Side-chain choices for a nanobody against cyanobacterial ribonuclease H

The chemical problem at this site on ribonuclease H from Cyanobacteriota is that greasy and polar groups lie side by side. Its loops and strands present aromatic rings and prolines among lysines, a glutamate and exposed backbone, and a binder has to cover the former without stranding the latter away from water. All structures and outcomes here come from computation, and none has been checked by experiment.

Target sequence: MKITIYCDGSCSGNPGNGGYCAILKSEKFPPKTVNGYDPETTNNRMEIMAALAGLKALKYPCEVEIISDSQYLVNTMSKNWKRKVNMDLWQELDDIAKIHTITWTWVKRNSLPELEQCDRIAKEQSKTVSLAA

Starting nanobody (VHH): QGQLVESGGGLVQPGGSLRLSCADAGDTSDVYAMAWYRQAPGKERELVARIFDNGETKYADFVKGRFTISRDNAKSTLYLQMNSLKPEDTAMYYCARINMDGYISASYYWGQGTRVTVSA

Numbering is sequential along each chain and follows no antibody scheme. Each mutant is made from the baseline, the best design so far, and compared with it.

A106I is predicted to weaken binding. The alanine, in CDR3, rests against the ring of target Y60, whereas the isoleucine mutant cannot be placed on the target with confidence. A branched side chain may be too bulky for a space that suits a methyl group, and alanine stays.

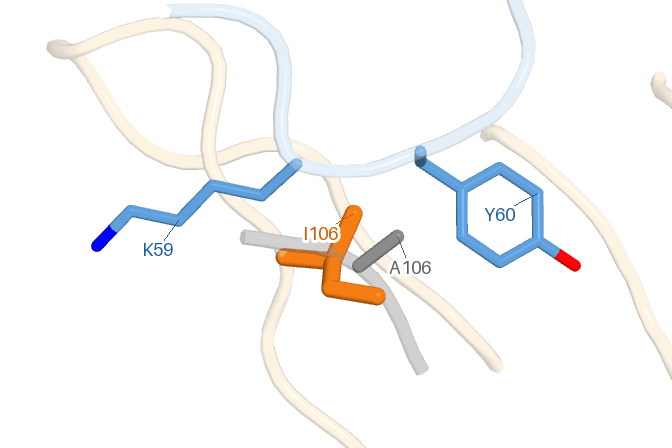
A106I beside target K59 and Y60, with the old side chain gray, the new one orange and target residues blue. In every panel, a dashed line is a polar contact in that particular model; the description keeps to bonds found in a majority of the models.

With Y103Q, computed binding goes down. This CDR3 tyrosine nestles among target I3, L24, K25, S26, F29, K32 and L58, and hydrogen-bonds to the S26 side chain and the backbone of S26, F29 and P30. The mutant has no reliable bound structure. Glutamine can form hydrogen bonds too, but probably cannot replace the ring's broad surface.

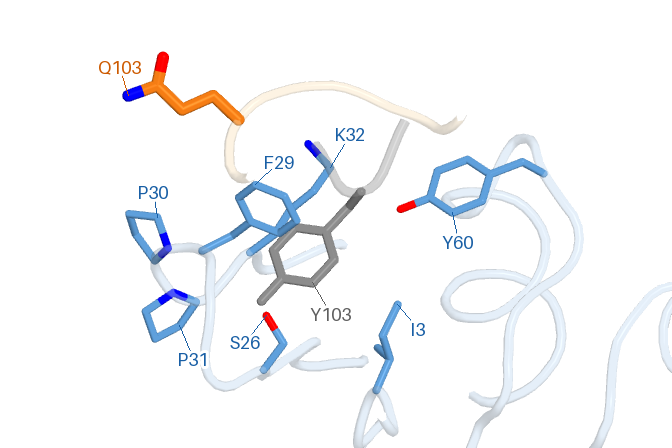
Y103Q laid onto the baseline pose, among target residues including I3, S26, F29 and K32.

F52T scores below the baseline. The CDR2 phenylalanine lies across target C62, E63 and T101, and with threonine the binding mode becomes uncertain. The shorter, more polar side chain likely leaves much of that patch uncovered.

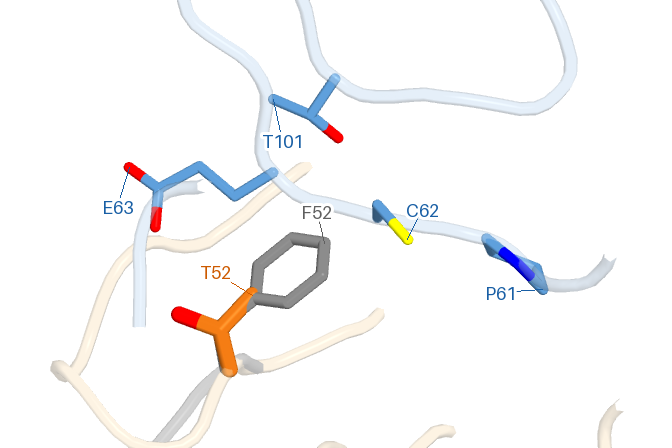
F52T superimposed on the baseline pose, with target P61, C62, E63 and T101.

D101L gives a predicted gain and becomes the baseline. Both side chains only graze target F29 from CDR3, so the contacts do not explain the result. One possibility is that a nonpolar residue is easier to hold beside an aromatic ring than a carboxylate, which prefers to stay hydrated.

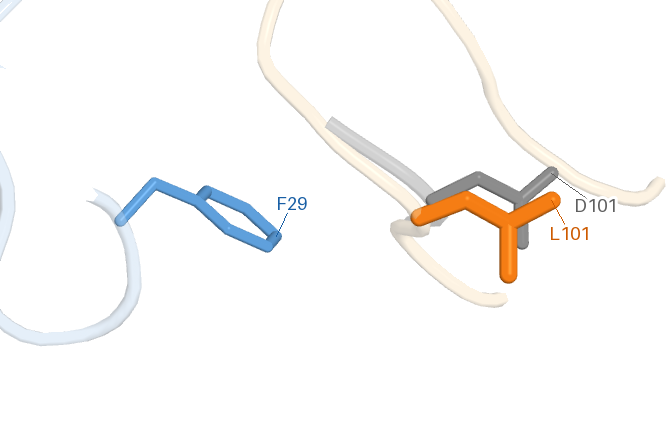
D101L next to target F29.

Y108P brings a large predicted loss. The CDR3 tyrosine only brushes target Y60 and P61 in this baseline, yet the mutant has no dependable placement. Proline restricts the backbone and lacks an amide hydrogen, so a distorted loop is a likelier cause than the loss of such light contact.

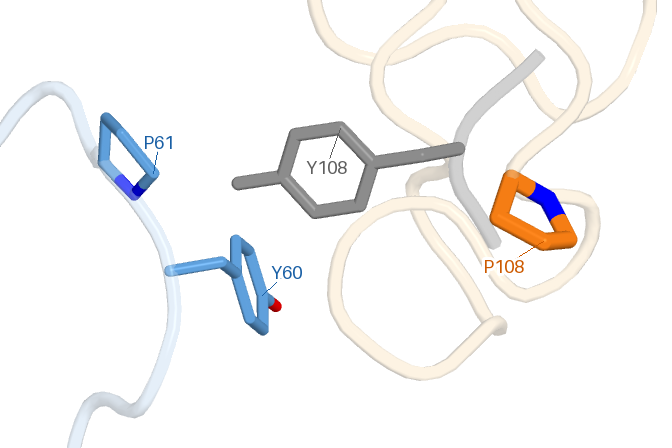
Y108P laid onto the baseline pose, near target Y60 and P61.

Computed binding drops with R50F. Either residue at this CDR2 position leans on target P61, but the surroundings shift. Binder K58 gains contact with target I99, binder D61 a salt bridge to target K98, and binder Y103 a backbone hydrogen bond to target Y60. Meanwhile binder Y32 loses its bond to the target M1 backbone and its contact with target C62, and binder D53 stops packing against M1. The losses apparently count for more, and arginine stays.

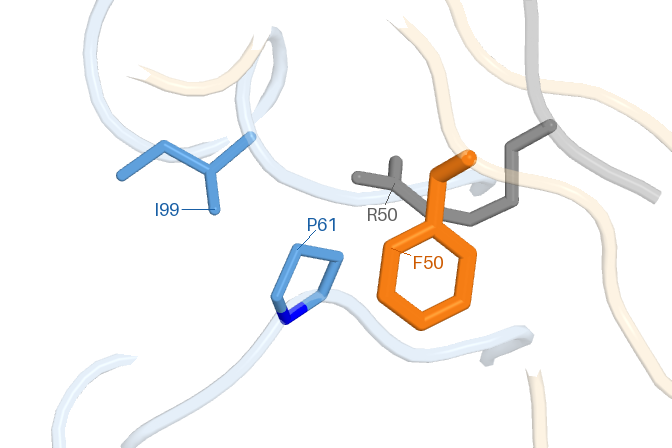
R50F with target P61 and I99.

Y32I+E56K scores far below the baseline. In CDR1, Y32 hydrogen-bonds to the backbone of target M1 and E63 while its ring sits against M1, Y60 and C62. In CDR2, E56 lies against the like-charged target E63. Lysine should suit that neighbor, whereas isoleucine gives up both ring and hydroxyl. With no trustworthy pose and two changes at once, though, the blame cannot be assigned.

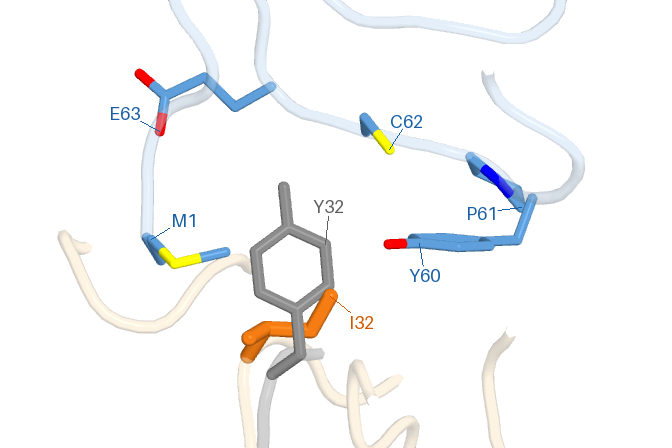
Y32I with target M1, Y60, P61, C62 and E63.

Y103Q, now on the baseline carrying L101, is predicted to weaken binding greatly. The tyrosine holds the same network around target S26 and F29, and again the glutamine mutant finds no convincing pose. The nearby leucine evidently cannot compensate.

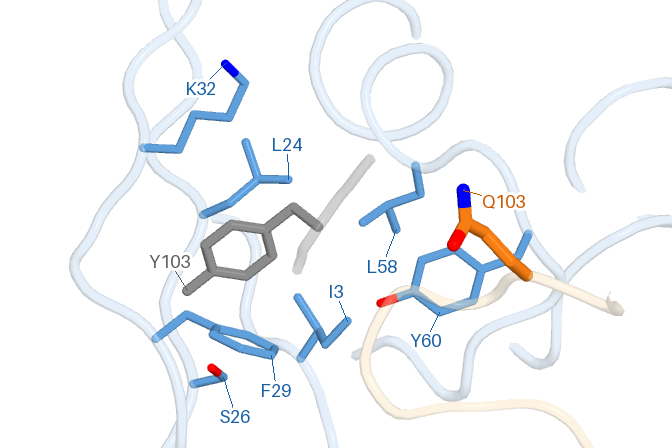
Y103Q overlaid on the baseline pose, with target residues including L24, S26, F29 and L58.

With I104D, computed binding goes up, and the mutation is kept. The CDR3 isoleucine simply rests against target K32, while aspartate forms a salt bridge with it. Pairing with the lysine's charge appears to be worth more than nonpolar contact with it.

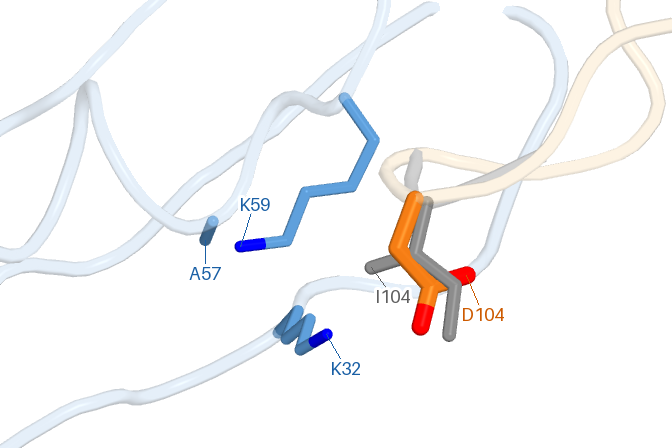
I104D with target K32, A57 and K59.

N54S is predicted to strengthen binding and joins the baseline. Asparagine and serine both hydrogen-bond to target E63 from CDR2. The only new feature is that binder D53 now lies close to E63, a like-charge pairing that should not help, so the contacts leave the gain unexplained. Serine may just make the bond with less crowding.

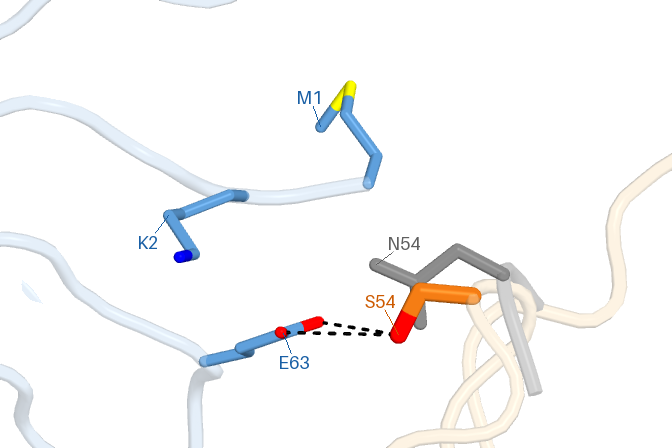
N54S near target M1, K2 and E63.

E56T+Y108M scores above the baseline, and both mutations carry forward. Threonine keeps the packing against target E63 and replaces charge repulsion with a hydrogen bond. Methionine has no lasting target contact where tyrosine skimmed target Y60 and P61, and binder I98 now settles against P61. Relief of the repulsion is a plausible explanation, but neither mutation is tested alone.

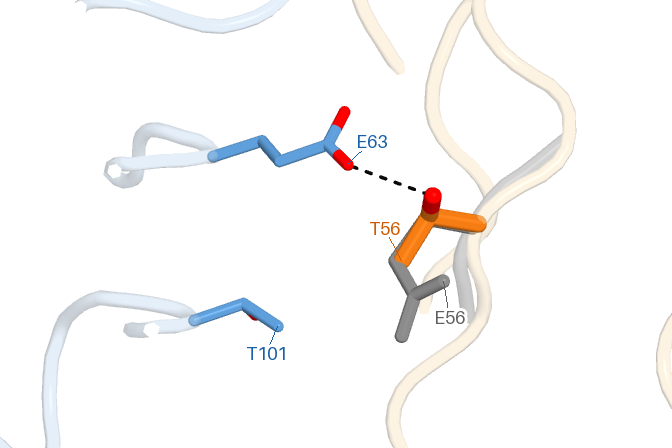
E56T with target E63 and T101.

L101I leaves computed binding about the same, so leucine is retained. Both isomers make only glancing contact with target F29, and a backbone hydrogen bond from binder M100 to target K28 disappears at no clear cost. Exact side-chain shape seems to matter little here.

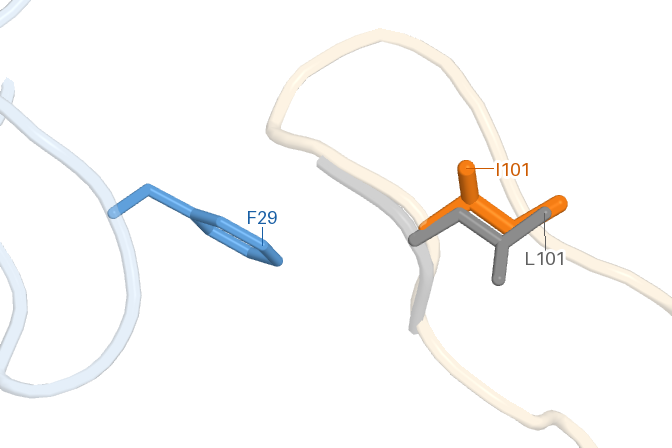
L101I beside target F29.

For Y32F+T56Y, the predicted loss is large. Phenylalanine still lies against target M1, Y60 and C62 but cannot bond to the M1 and E63 backbone. The new tyrosine at 56 touches target E63 and T101 without threonine's hydrogen bond. Binder R50 and I98 pick up contacts with target Y60, while binder F52, I98 and M100 lose target T101, P61 and M1, respectively. Either mutation could contribute, since each removes hydrogen bonding.

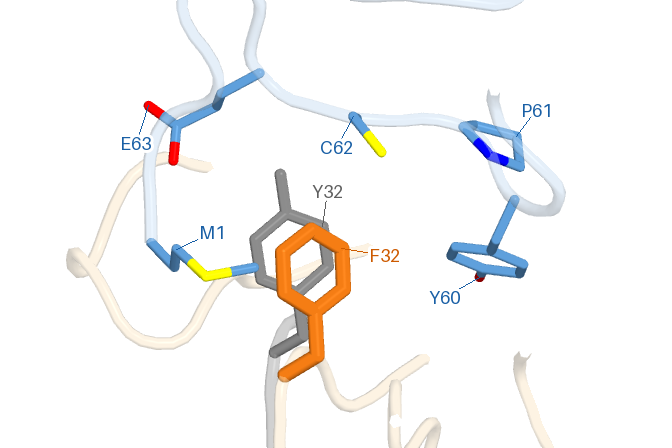
Y32F, from the double mutant, with target M1, Y60, C62 and E63.

T56R+K58Q lowers computed binding. Arginine makes a salt bridge with target E63, lies against E63 and T101, and hydrogen-bonds to target T103. Further along CDR2, K58 bonds to the backbone of target K98 and H100, and glutamine keeps K98 but trades H100 for T101. A charged amine may suit those backbone carbonyls better, or arginine may be costly to immobilize. The pair does not separate these possibilities, and neither mutation is kept.

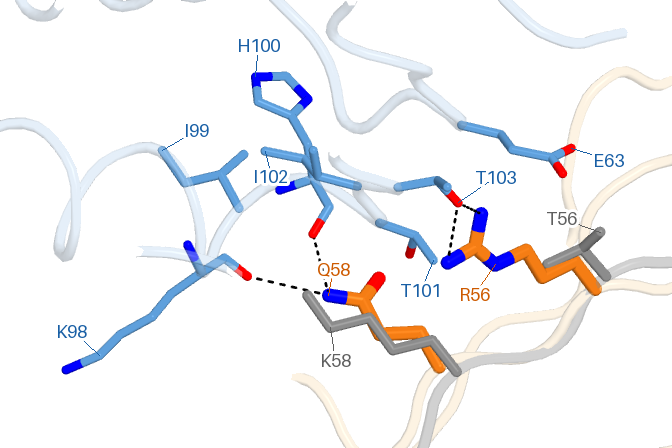
T56R and K58Q with target residues including E63, K98, H100, T101 and T103.

Y32F alone sends computed binding sharply down. The ring keeps its packing, but the hydrogen bonds to the target M1 and E63 backbone vanish. Binder R50 and I98 again pick up target Y60, and binder F52 and I98 lose target T101 and P61. Only a hydroxyl has been removed, which suggests that its bonds both contribute directly and keep the interface aligned.

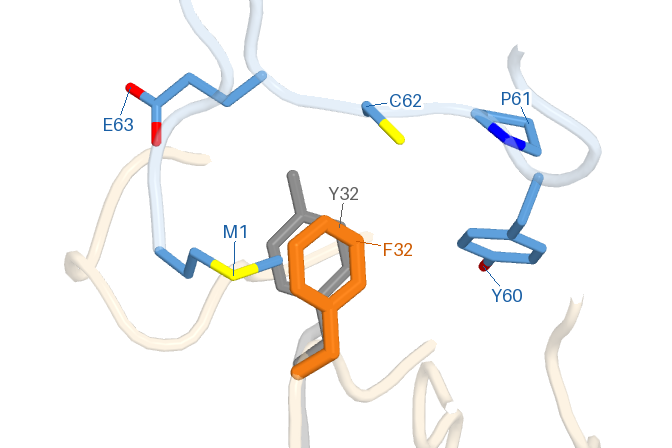
Y32F with target M1, Y60, P61, C62 and E63.

A106L falls far below the baseline in computed binding. Leucine still meets target Y60, but binder I98 loses target P61 and binder M100 loses its backbone bond to target K28. Together with A106I, this suggests that extra bulk here pushes CDR3 out of place.

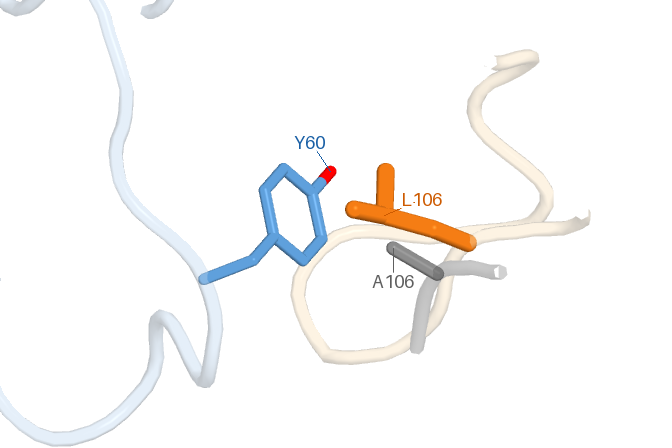
A106L against target Y60.

F52G+G102Y is predicted to weaken binding severely. Glycine at 52 removes the ring covering target C62, E63 and T101. Tyrosine at 102 adds bulk where a CDR3 glycine hydrogen-bonds through its backbone to target Y60. No reliable complex emerges, and although F52T points to a need for the ring, the share due to G102Y is unknown.

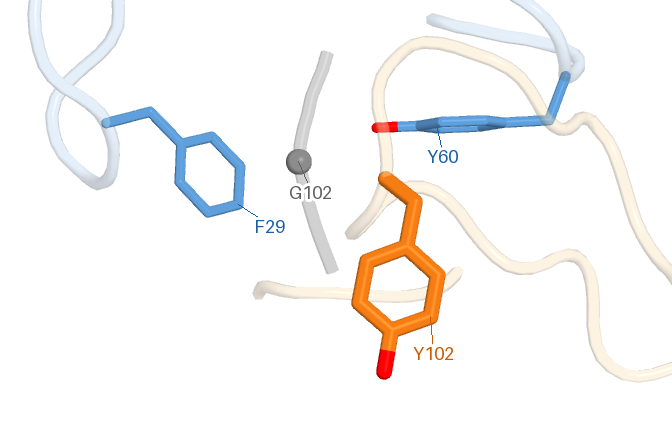
G102Y laid onto the baseline pose, with target F29 and Y60.

The best design of the series carries N54S+E56T+D101L+I104D+Y108M. It scores far above the start, and its interface is predicted with confidence.

Final sequence: QGQLVESGGGLVQPGGSLRLSCADAGDTSDVYAMAWYRQAPGKERELVARIFDSGTTKYADFVKGRFTISRDNAKSTLYLQMNSLKPEDTAMYYCARINMLGYDSASMYWGQGTRVTVSA

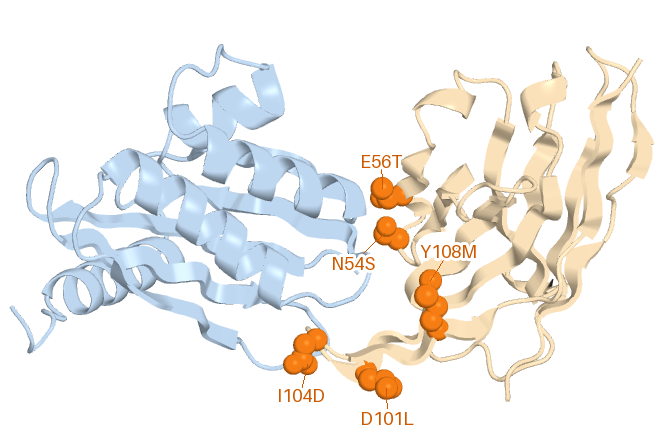
The final complex, with the target pale blue, the binder pale orange and side chains that differ from the start as orange spheres.

The predictions favor a binder anchored by aromatic residues: Y103 in the pocket around target S26 and F29, F52 over target C62, E63 and T101, and Y32 with its hydroxyl on the target backbone. Around these, they favor aspartate at 104 facing target K32, leucine or isoleucine over aspartate at 101, and small hydroxyl side chains facing target E63, namely serine at 54 and, on less direct evidence, threonine at 56.

They also favor keeping binder R50 and the small A106. Binder K58 and G102 are reasonable to retain, although each is changed only alongside another mutation. The things to avoid, by these predictions, are trimming the aromatic anchors, even by the hydroxyl of Y32, adding bulk at 106 against target Y60, and putting proline at 108.